Side-chain replacements in a minibinder against a Chloroflexota protein

The target is a nucleotidyltransferase domain-containing protein from Chloroflexota, possibly a single domain of it.

Target sequence: MHKDLRRHKLEEREVKLLLERMAGVLREIPGLIAAVLYGSVAEGLPFRDVDVALVVDRRVHPPDRDWELVNRVADRLEAGIPFPPDVHVVNDAPVALRYNVTKGKPFLVRDREAWYAFMERAWDMYFDFAPFARRYLEEMAGER

Starting binder sequence: MSERERIKALVVELAELVRENGDDDSGVPAILDVATPEQLERLIEKRRAKYAARAAAARRRRR

Predicted complex (target, then binder):
Amino acid sequence: MHKDLRRHKLEEREVKLLLERMAGVLREIPGLIAAVLYGSVAEGLPFRDVDVALVVDRRVHPPDRDWELVNRVADRLEAGIPFPPDVHVVNDAPVALRYNVTKGKPFLVRDREAWYAFMERAWDMYFDFAPFARRYLEEMAGER
Amino acid sequence: MSERERIKALVVELAELVRENGDDDSGVPAILDVATPEQLERLIEKRRAKYAARAAAARRRRR
């Protein structure tokens, strides 16, 4: 399909409207624990694609069929939003990706406890993985 | 104590725990804006248990 090669930038109100539209598009898809806008658009940065993470209920969506779910979600979003979607199921994604998803904007949350468990596991794994740079917390503590 | 002040205190506690046990605390500040106090309390408890187990294993290897 034709990709928009231009970079876009959205103001906060436009991001909120995008989140609401995406929630509407995905409302009827069963077995989603959470859907999360992450990446450049969630960070308020220029972007080409809208990054969407899916945290799924594995009783409904076994891992070997993730490609079918991703295709269905991408088709629905492409029809319903004015930017190209980039969709990933993140239940078993690499540590860094899971961590980045926790910093995103959840726009559909059907099982809050399972979503919180995903976040906590991602943070726990990230602390074992990510070396370097600890200065930021000392500045935050000094602000008390 | 406000919820934000409670979150900040818990983030500091978590970061100190991670750092004191040789792991990387660089990602801890970023969860300040997304974590609840209850999530942070669970994470701290889990981390304390992990580090206690790590210390016990290390003592067994040095015998």

All structures and effects on binding are computed estimates, and none has been tested experimentally.

(1) Swapped into the running best, initially the starting binder, p.Val11Met, p.Glu16Leu and p.Lys46Asn leave predicted binding about the same and are not adopted. Binder positions 11 and 16, in helix 1, make no lasting contact with the target before or after. Lys46, in helix 3, packs against the target's Asp124 and forms a salt bridge with it, whereas asparagine does neither. That bridge appears dispensable, unless the other replacements offset its loss.

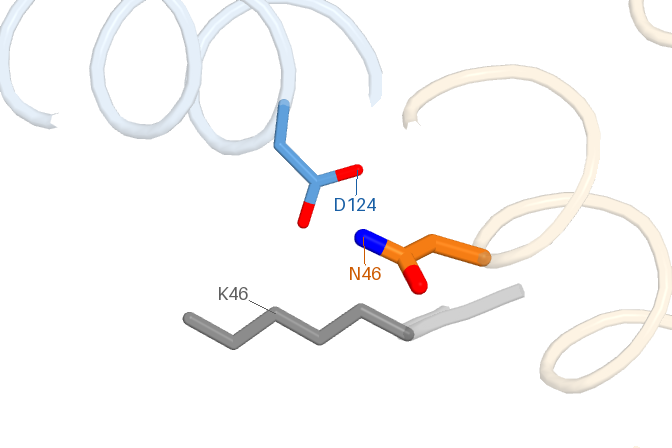
The binder's p.Lys46Asn beside target Asp124, with the old side chain gray, the new one orange and target residues blue. Throughout, dashed lines are the polar contacts of just the one model drawn; only those that persist from model to model count as bonds in the text.

(2) The combination of p.Arg19Leu, p.Arg42Asn and p.Arg54Leu, compared with the running best, is predicted to reduce affinity and is set aside. No reliable binding arrangement emerges. Among the binder arginines removed, Arg19 has no stable contact, Arg54 only grazes target Asp128, and Arg42 in helix 3 forms a salt bridge with target Glu120. Losing that bridge is a plausible cause, as is the overall drop in positive charge opposite an acidic surface.

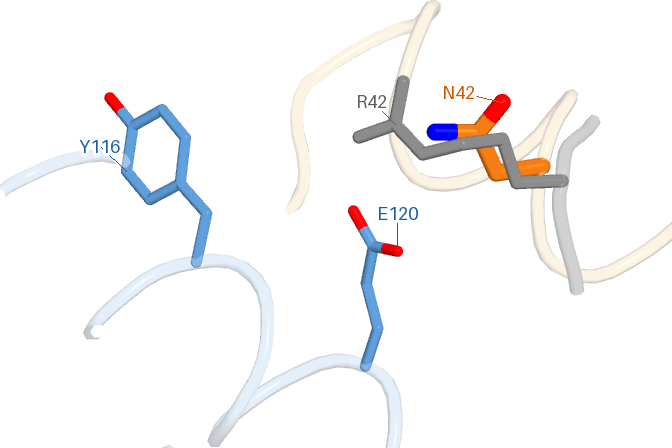
The binder's p.Arg42Asn with target Tyr116 and Glu120.

(3) Grafting p.Leu43His and p.Lys50His onto the running best loosens its modeled grip, and the pair is dropped. In binder helix 3, Leu43 rests on target Trp123 and Asp124, while Lys50 pairs with target Asp128. The variant's placement is uncertain. Histidine is more polar than leucine and, unlike lysine, mostly uncharged, so either replacement could be responsible.

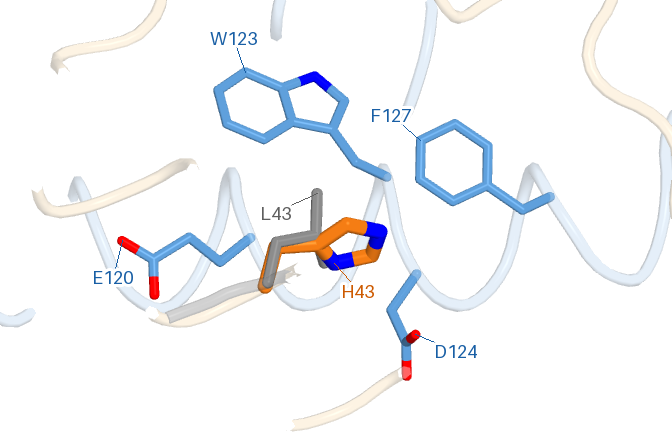
The binder's p.Leu43His, superposed, with target Glu120, Trp123, Asp124 and Phe127.

(4) The p.Ser26Arg, p.Gln39Lys and p.Arg42Asn variant is expected to bind worse and is discarded. Binder loop residue Ser26 only brushes target Ala130 and Arg134. Gln39, in binder helix 3, packs against target Tyr116, Glu120 and Trp123 and hydrogen-bonds to Glu120, the partner of binder Arg42. The variant has no dependable placement, so a lysine near Glu120 seems insufficient to make up for whatever is lost.

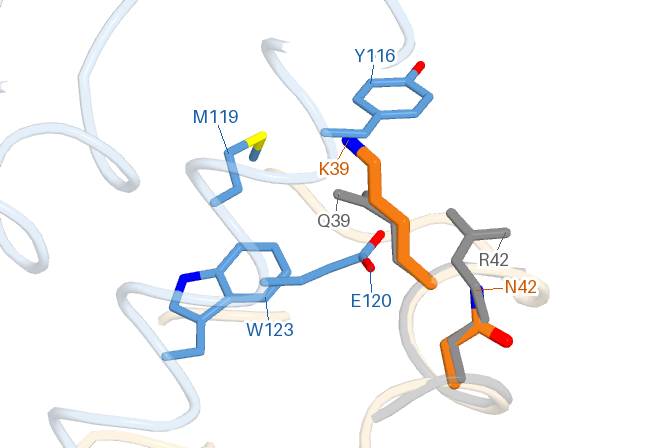
The binder's p.Gln39Lys and p.Arg42Asn, superposed, with target Tyr116, Met119, Glu120 and Trp123.

(5) Introduced into the running best, p.Gln39Ala, p.Leu43Val and p.Lys46Val impair predicted binding and are not kept. Together they shorten the binder side chains that cover the target from Tyr116 to Asp124, removing the groups that bond to Glu120 and Asp124. The complex cannot be modeled with confidence. Too little of helix 3 may now reach the target, although no single replacement can be blamed.

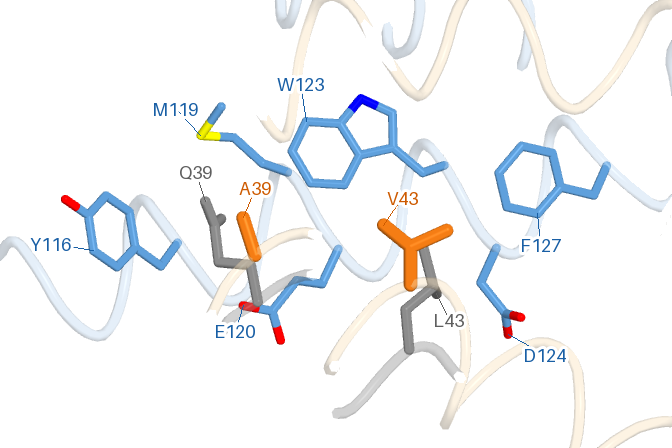
The binder's p.Gln39Ala and p.Leu43Val, superposed, with target Tyr116, Glu120, Trp123 and Asp124.

(6) The set p.Val12Tyr, p.Asp24Trp and p.Gly27Leu is predicted to lower affinity relative to the running best and is rejected. Binder Val12 has no regular target partner. In the binder loop, Asp24 lies against target Ala130 and Pro131, and the Gly27 backbone hydrogen-bonds to target Tyr99. No convincing complex results, perhaps because bulky side chains disturb the shape of this loop.

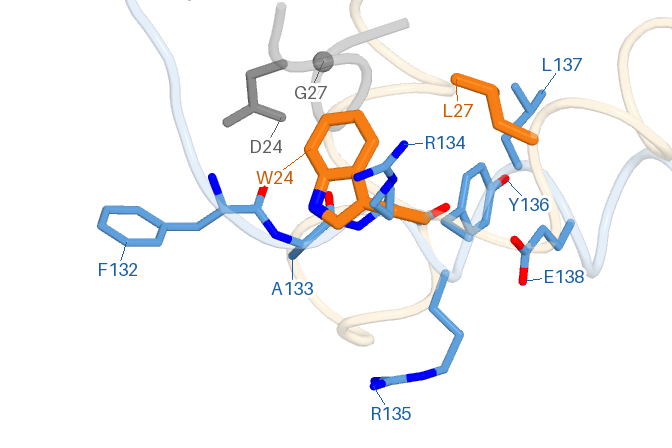
The binder's p.Asp24Trp and p.Gly27Leu, superposed, with target residues Phe132 to Glu138.

(7) Placing p.Gln39Glu on the running best weakens its computed hold on the target, so glutamine stays. Glutamate is nearly the same shape, but it swaps the binder's hydrogen-bond-donating amide for a negative charge beside target Glu120. The variant finds no reliable position. Since nothing else changes, repulsion and the missing donor are the likely explanation.

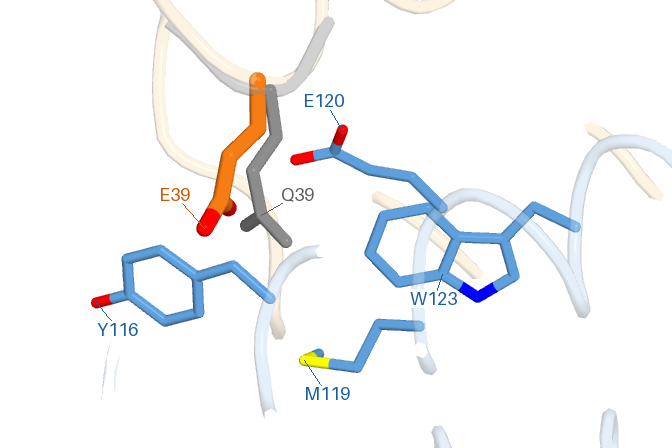
The binder's p.Gln39Glu, superposed, with target Tyr116, Met119, Glu120 and Trp123.

(8) The p.Ile31Leu variant is expected to bind better and becomes the running best. Both side chains, in binder helix 2, pack against target Trp123, and the neighboring binder Ala30 now reaches target Lys103. Leucine branches farther from the backbone and suits helices better than isoleucine, which may let helix 2 settle more closely against the target.

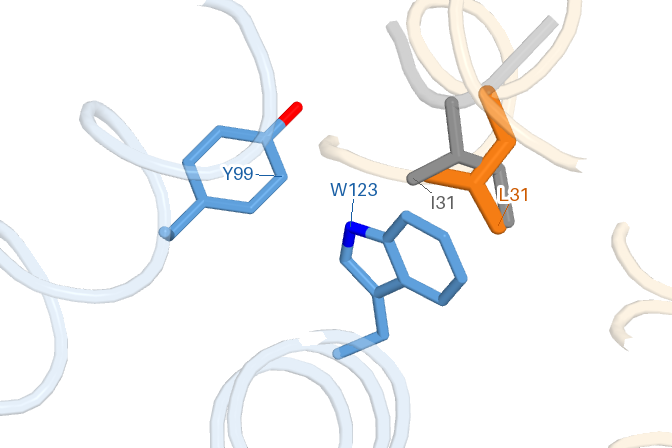
The binder's p.Ile31Leu, superposed, with target Tyr99 and Trp123.

(9) Swapped into the running best, p.Asp23Tyr, p.Ala30Pro and p.Ala57Arg greatly boost predicted binding, and all are carried forward. Binder loop residue Asp23 sits unfavorably close to target Asp128; tyrosine removes that charge and packs on target Pro131. Binder Pro30 keeps the contact with target Lys103 and may stiffen the start of helix 2, while position 57 stays out of contact. Elsewhere, binder Lys50 gains a salt bridge to target Asp124, and target Phe127 loses its packing with binder Val18 and its backbone hydrogen bond with binder Asp24. Relief of repulsion is an attractive explanation, but it is not tested alone.

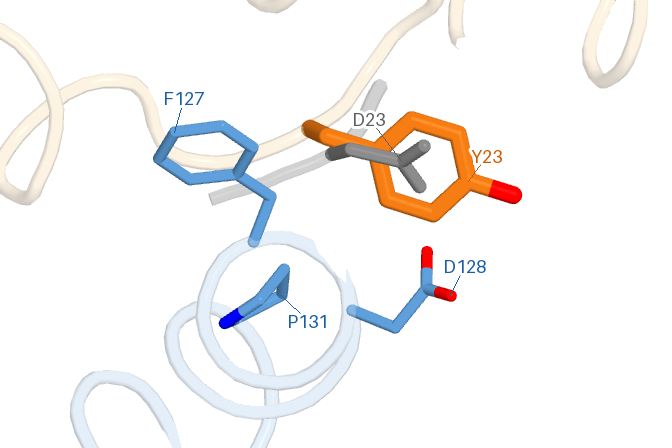
The binder's p.Asp23Tyr with target Phe127, Asp128 and Pro131.

(10) The pair p.Gln39Leu and p.Arg47Asn, compared with the running best, is predicted to reduce affinity sharply and is dropped. Binder Leu39 preserves glutamine's packing but cannot hydrogen-bond to target Glu120. Arg47, in binder helix 3, bridges target Asp124 and Asp128, bonds to the Asp124 backbone and lies against Phe127; asparagine manages only a hydrogen bond to Asp124. Binder Val18 regains target Phe127, while binder Thr36 leaves target Tyr116. Packing alone seems unable to replace the polar interactions.

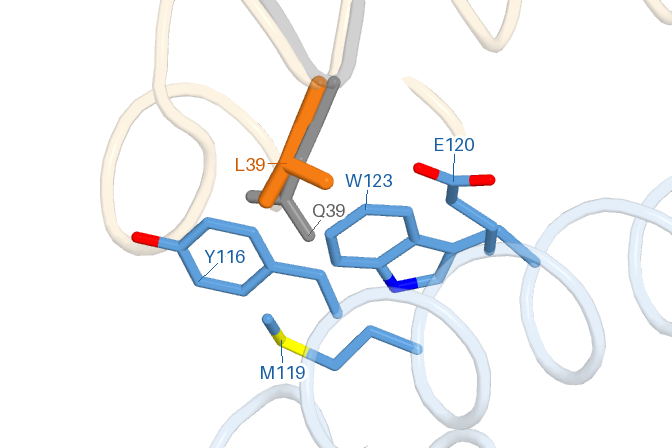
The binder's p.Gln39Leu with target Tyr116, Met119, Glu120 and Trp123.

(11) Grafting p.Gly22Asp onto the running best greatly loosens its modeled grip, and glycine is retained. Neither residue at this binder loop position holds a contact with the target, yet the binder shifts. Its Asp24, Gly27 and Pro30 lose target Pro131, Tyr99 and Lys103, respectively, and its Pro29 moves onto target Tyr99 and Tyr126. The loop may need a backbone conformation that favors glycine, or may tolerate no further negative charge.

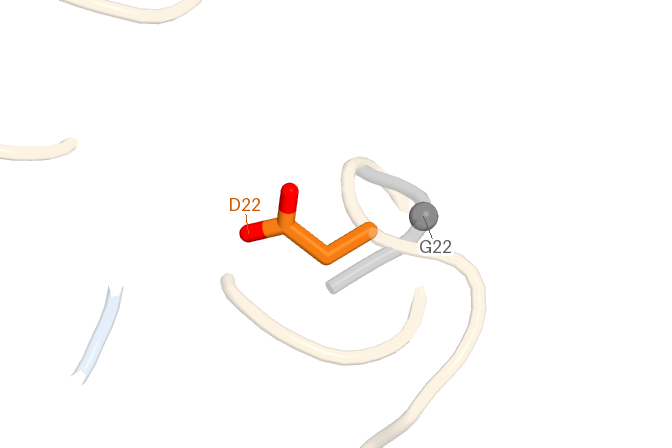
The binder's p.Gly22Asp, with no target residue near enough to be drawn.

(12) The p.Arg47Glu variant is expected to bind far worse and is discarded. It reverses the charge of the binder side chain that links target Asp124 and Asp128, and no credible complex is obtained. Attraction presumably turns into repulsion. Together with variant 10, this points to a need for a long, positive side chain here.

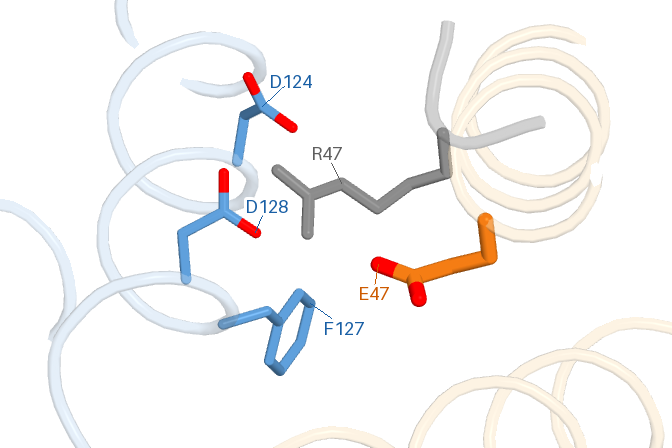
The binder's p.Arg47Glu with target Asp124, Phe127 and Asp128.

(13) Introduced into the running best, p.Tyr23Phe and p.Asp24Glu impair predicted binding and are not adopted. Binder Phe23 lies against target Asp128, whereas tyrosine rests on Pro131. Binder Glu24 keeps the salt bridge that Asp24 makes with target Arg134 in the running best, but loses the packing on Ala130 and Pro131. Even these conservative replacements appear to spoil the loop's fit.

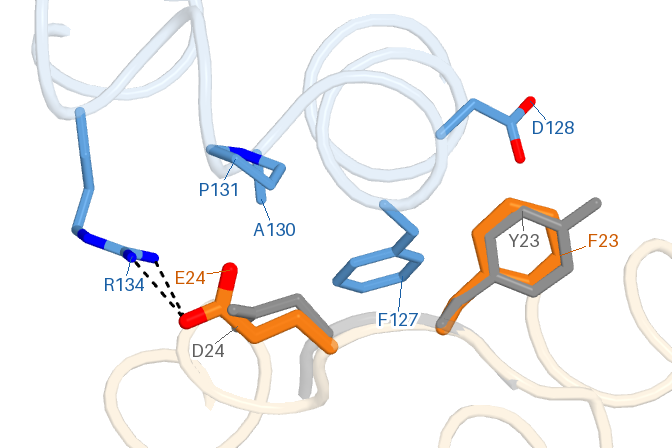
The binder's p.Tyr23Phe and p.Asp24Glu with target Asp128, Ala130, Pro131 and Arg134.

(14) The pair p.Val18Met and p.Leu43Val is predicted to enhance affinity over the running best and is carried forward. In binder helix 1, the longer methionine reaches target Phe127, which valine no longer touches. Binder Val43 keeps target Trp123 but trades Asp124 and Phe127 for Glu120. Binder Val34 moves from target Trp123 to Met119, binder Tyr23 leaves target Pro131, and a salt bridge from binder Arg54 to target Asp128 disappears. Methionine may compensate for the smaller residue at 43, whose presence in variant 5 evidently does not rule it out.

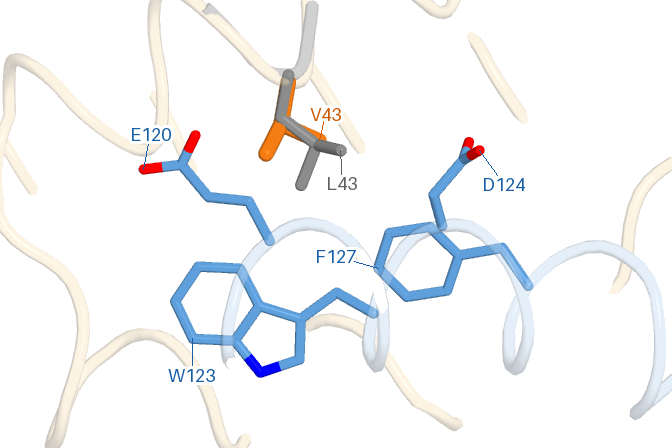
The binder's p.Leu43Val with target Glu120, Trp123, Asp124 and Phe127.

(15) Placing p.Gly27Arg and p.Gln39Tyr on the running best greatly weakens its computed hold, and both are rejected. The variant cannot be positioned reliably. Arginine adds bulk where the binder backbone bonds to target Tyr99, and tyrosine puts a rigid ring where binder Gln39 fits among target Tyr116, Glu120 and Trp123. Crowding at either site is possible.

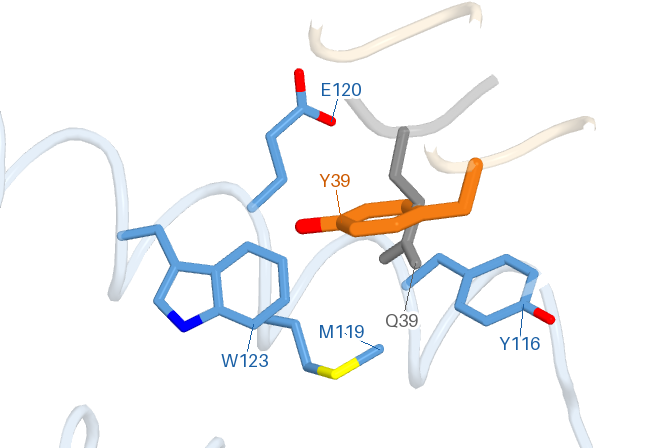
The binder's p.Gln39Tyr with target Tyr116, Met119, Glu120 and Trp123.

(16) The p.Met18Arg, p.Asp24Val and p.Gly27Phe variant is expected to bind far worse and is dropped. Binder Phe27 keeps the backbone bond to target Tyr99 and adds packing on Tyr99, Tyr126, Phe127 and Ala130. However, binder Val24 loses target Pro131 and the Arg134 salt bridge, Arg18 brings a charge against target Phe127, and binder Arg47 loses its bond to the target's Asp124 backbone. These costs, or strain in the loop, may outweigh the added packing.

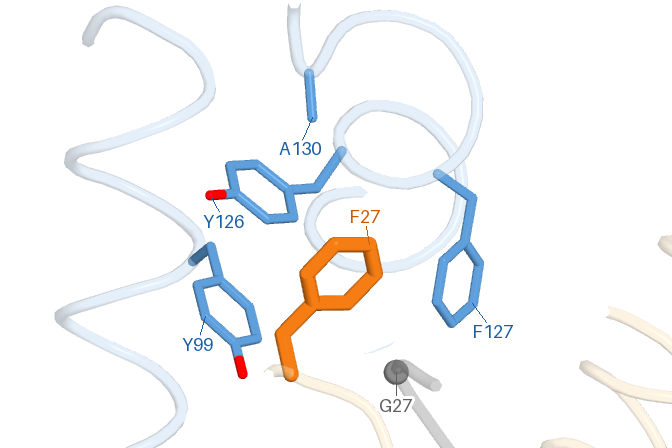
The binder's p.Gly27Phe with target Tyr99, Tyr126, Phe127 and Ala130.

(17) Swapped into the running best, p.Leu32Val, p.Arg54Ile and p.Ala58Glu improve predicted binding and are kept. Binder position 32 lies in helix 2, and positions 54 and 58 in helix 3. None has a persistent target contact before or after, so the contacts do not explain the gain.

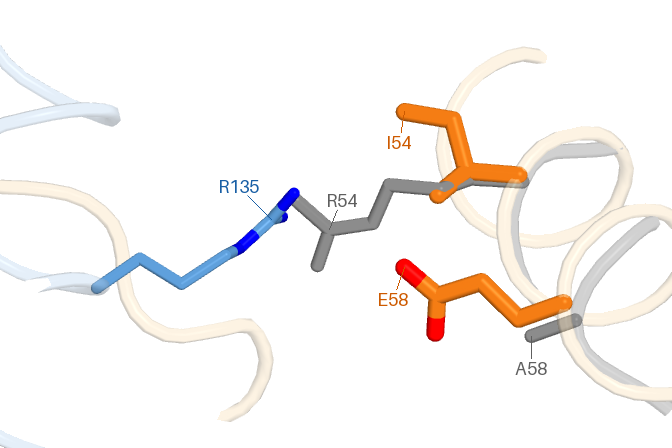
The binder's p.Ala58Glu and p.Arg54Ile, superposed, with target Arg135.

Variant 17 is the best design overall, with a confidently modeled interface and far better predicted binding than the start. It accumulates the replacements of variants 8, 9, 14 and 17.

Final binder sequence: MSERERIKALVVELAELMRENGYDDSGVPPLVDVATPEQLERVIEKRRAKYAAIAARERRRRR

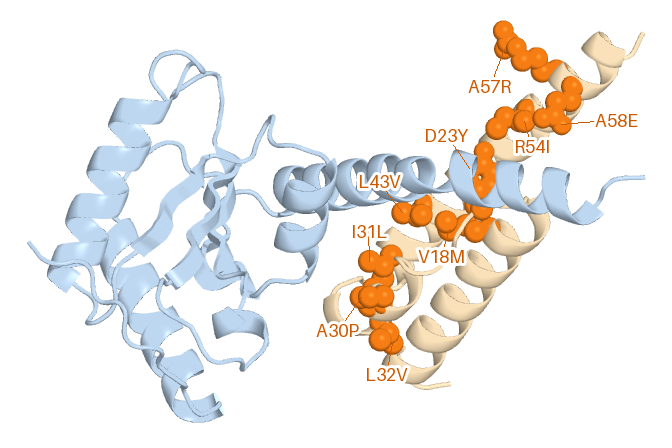
The final complex, with the target pale blue, the binder pale orange and side chains that differ from the start as orange spheres.

The predictions favor a binder that covers the target's exposed aromatic residues with aliphatic side chains. Binder Leu14, Met18 and Val28 meet target Phe127, while binder Leu31, Ala35 and Val43 meet target Trp123. Binder Pro30, Val34 and Thr36 extend this cover to target Lys103, Met119 and Tyr116.

The target's acidic row of Glu120, Asp124 and Asp128 favors hydrogen-bond donors and positive charges on binder helix 3. The evidence is clearest for Gln39 and Arg47, where glutamate alone lowers predicted binding. Binder Arg42 and Lys50 add salt bridges, though their roles are never isolated, and Lys46 appears more forgiving.

In the binder loop, the models favor Gly22, Tyr23 against target Pro131, Asp24 paired with target Arg134, and Gly27 with its backbone bonded to target Tyr99. They disfavor negative charge facing the acidic row, and every variant that enlarges binder position 22, 24 or 27 fares worse, even one that adds packing.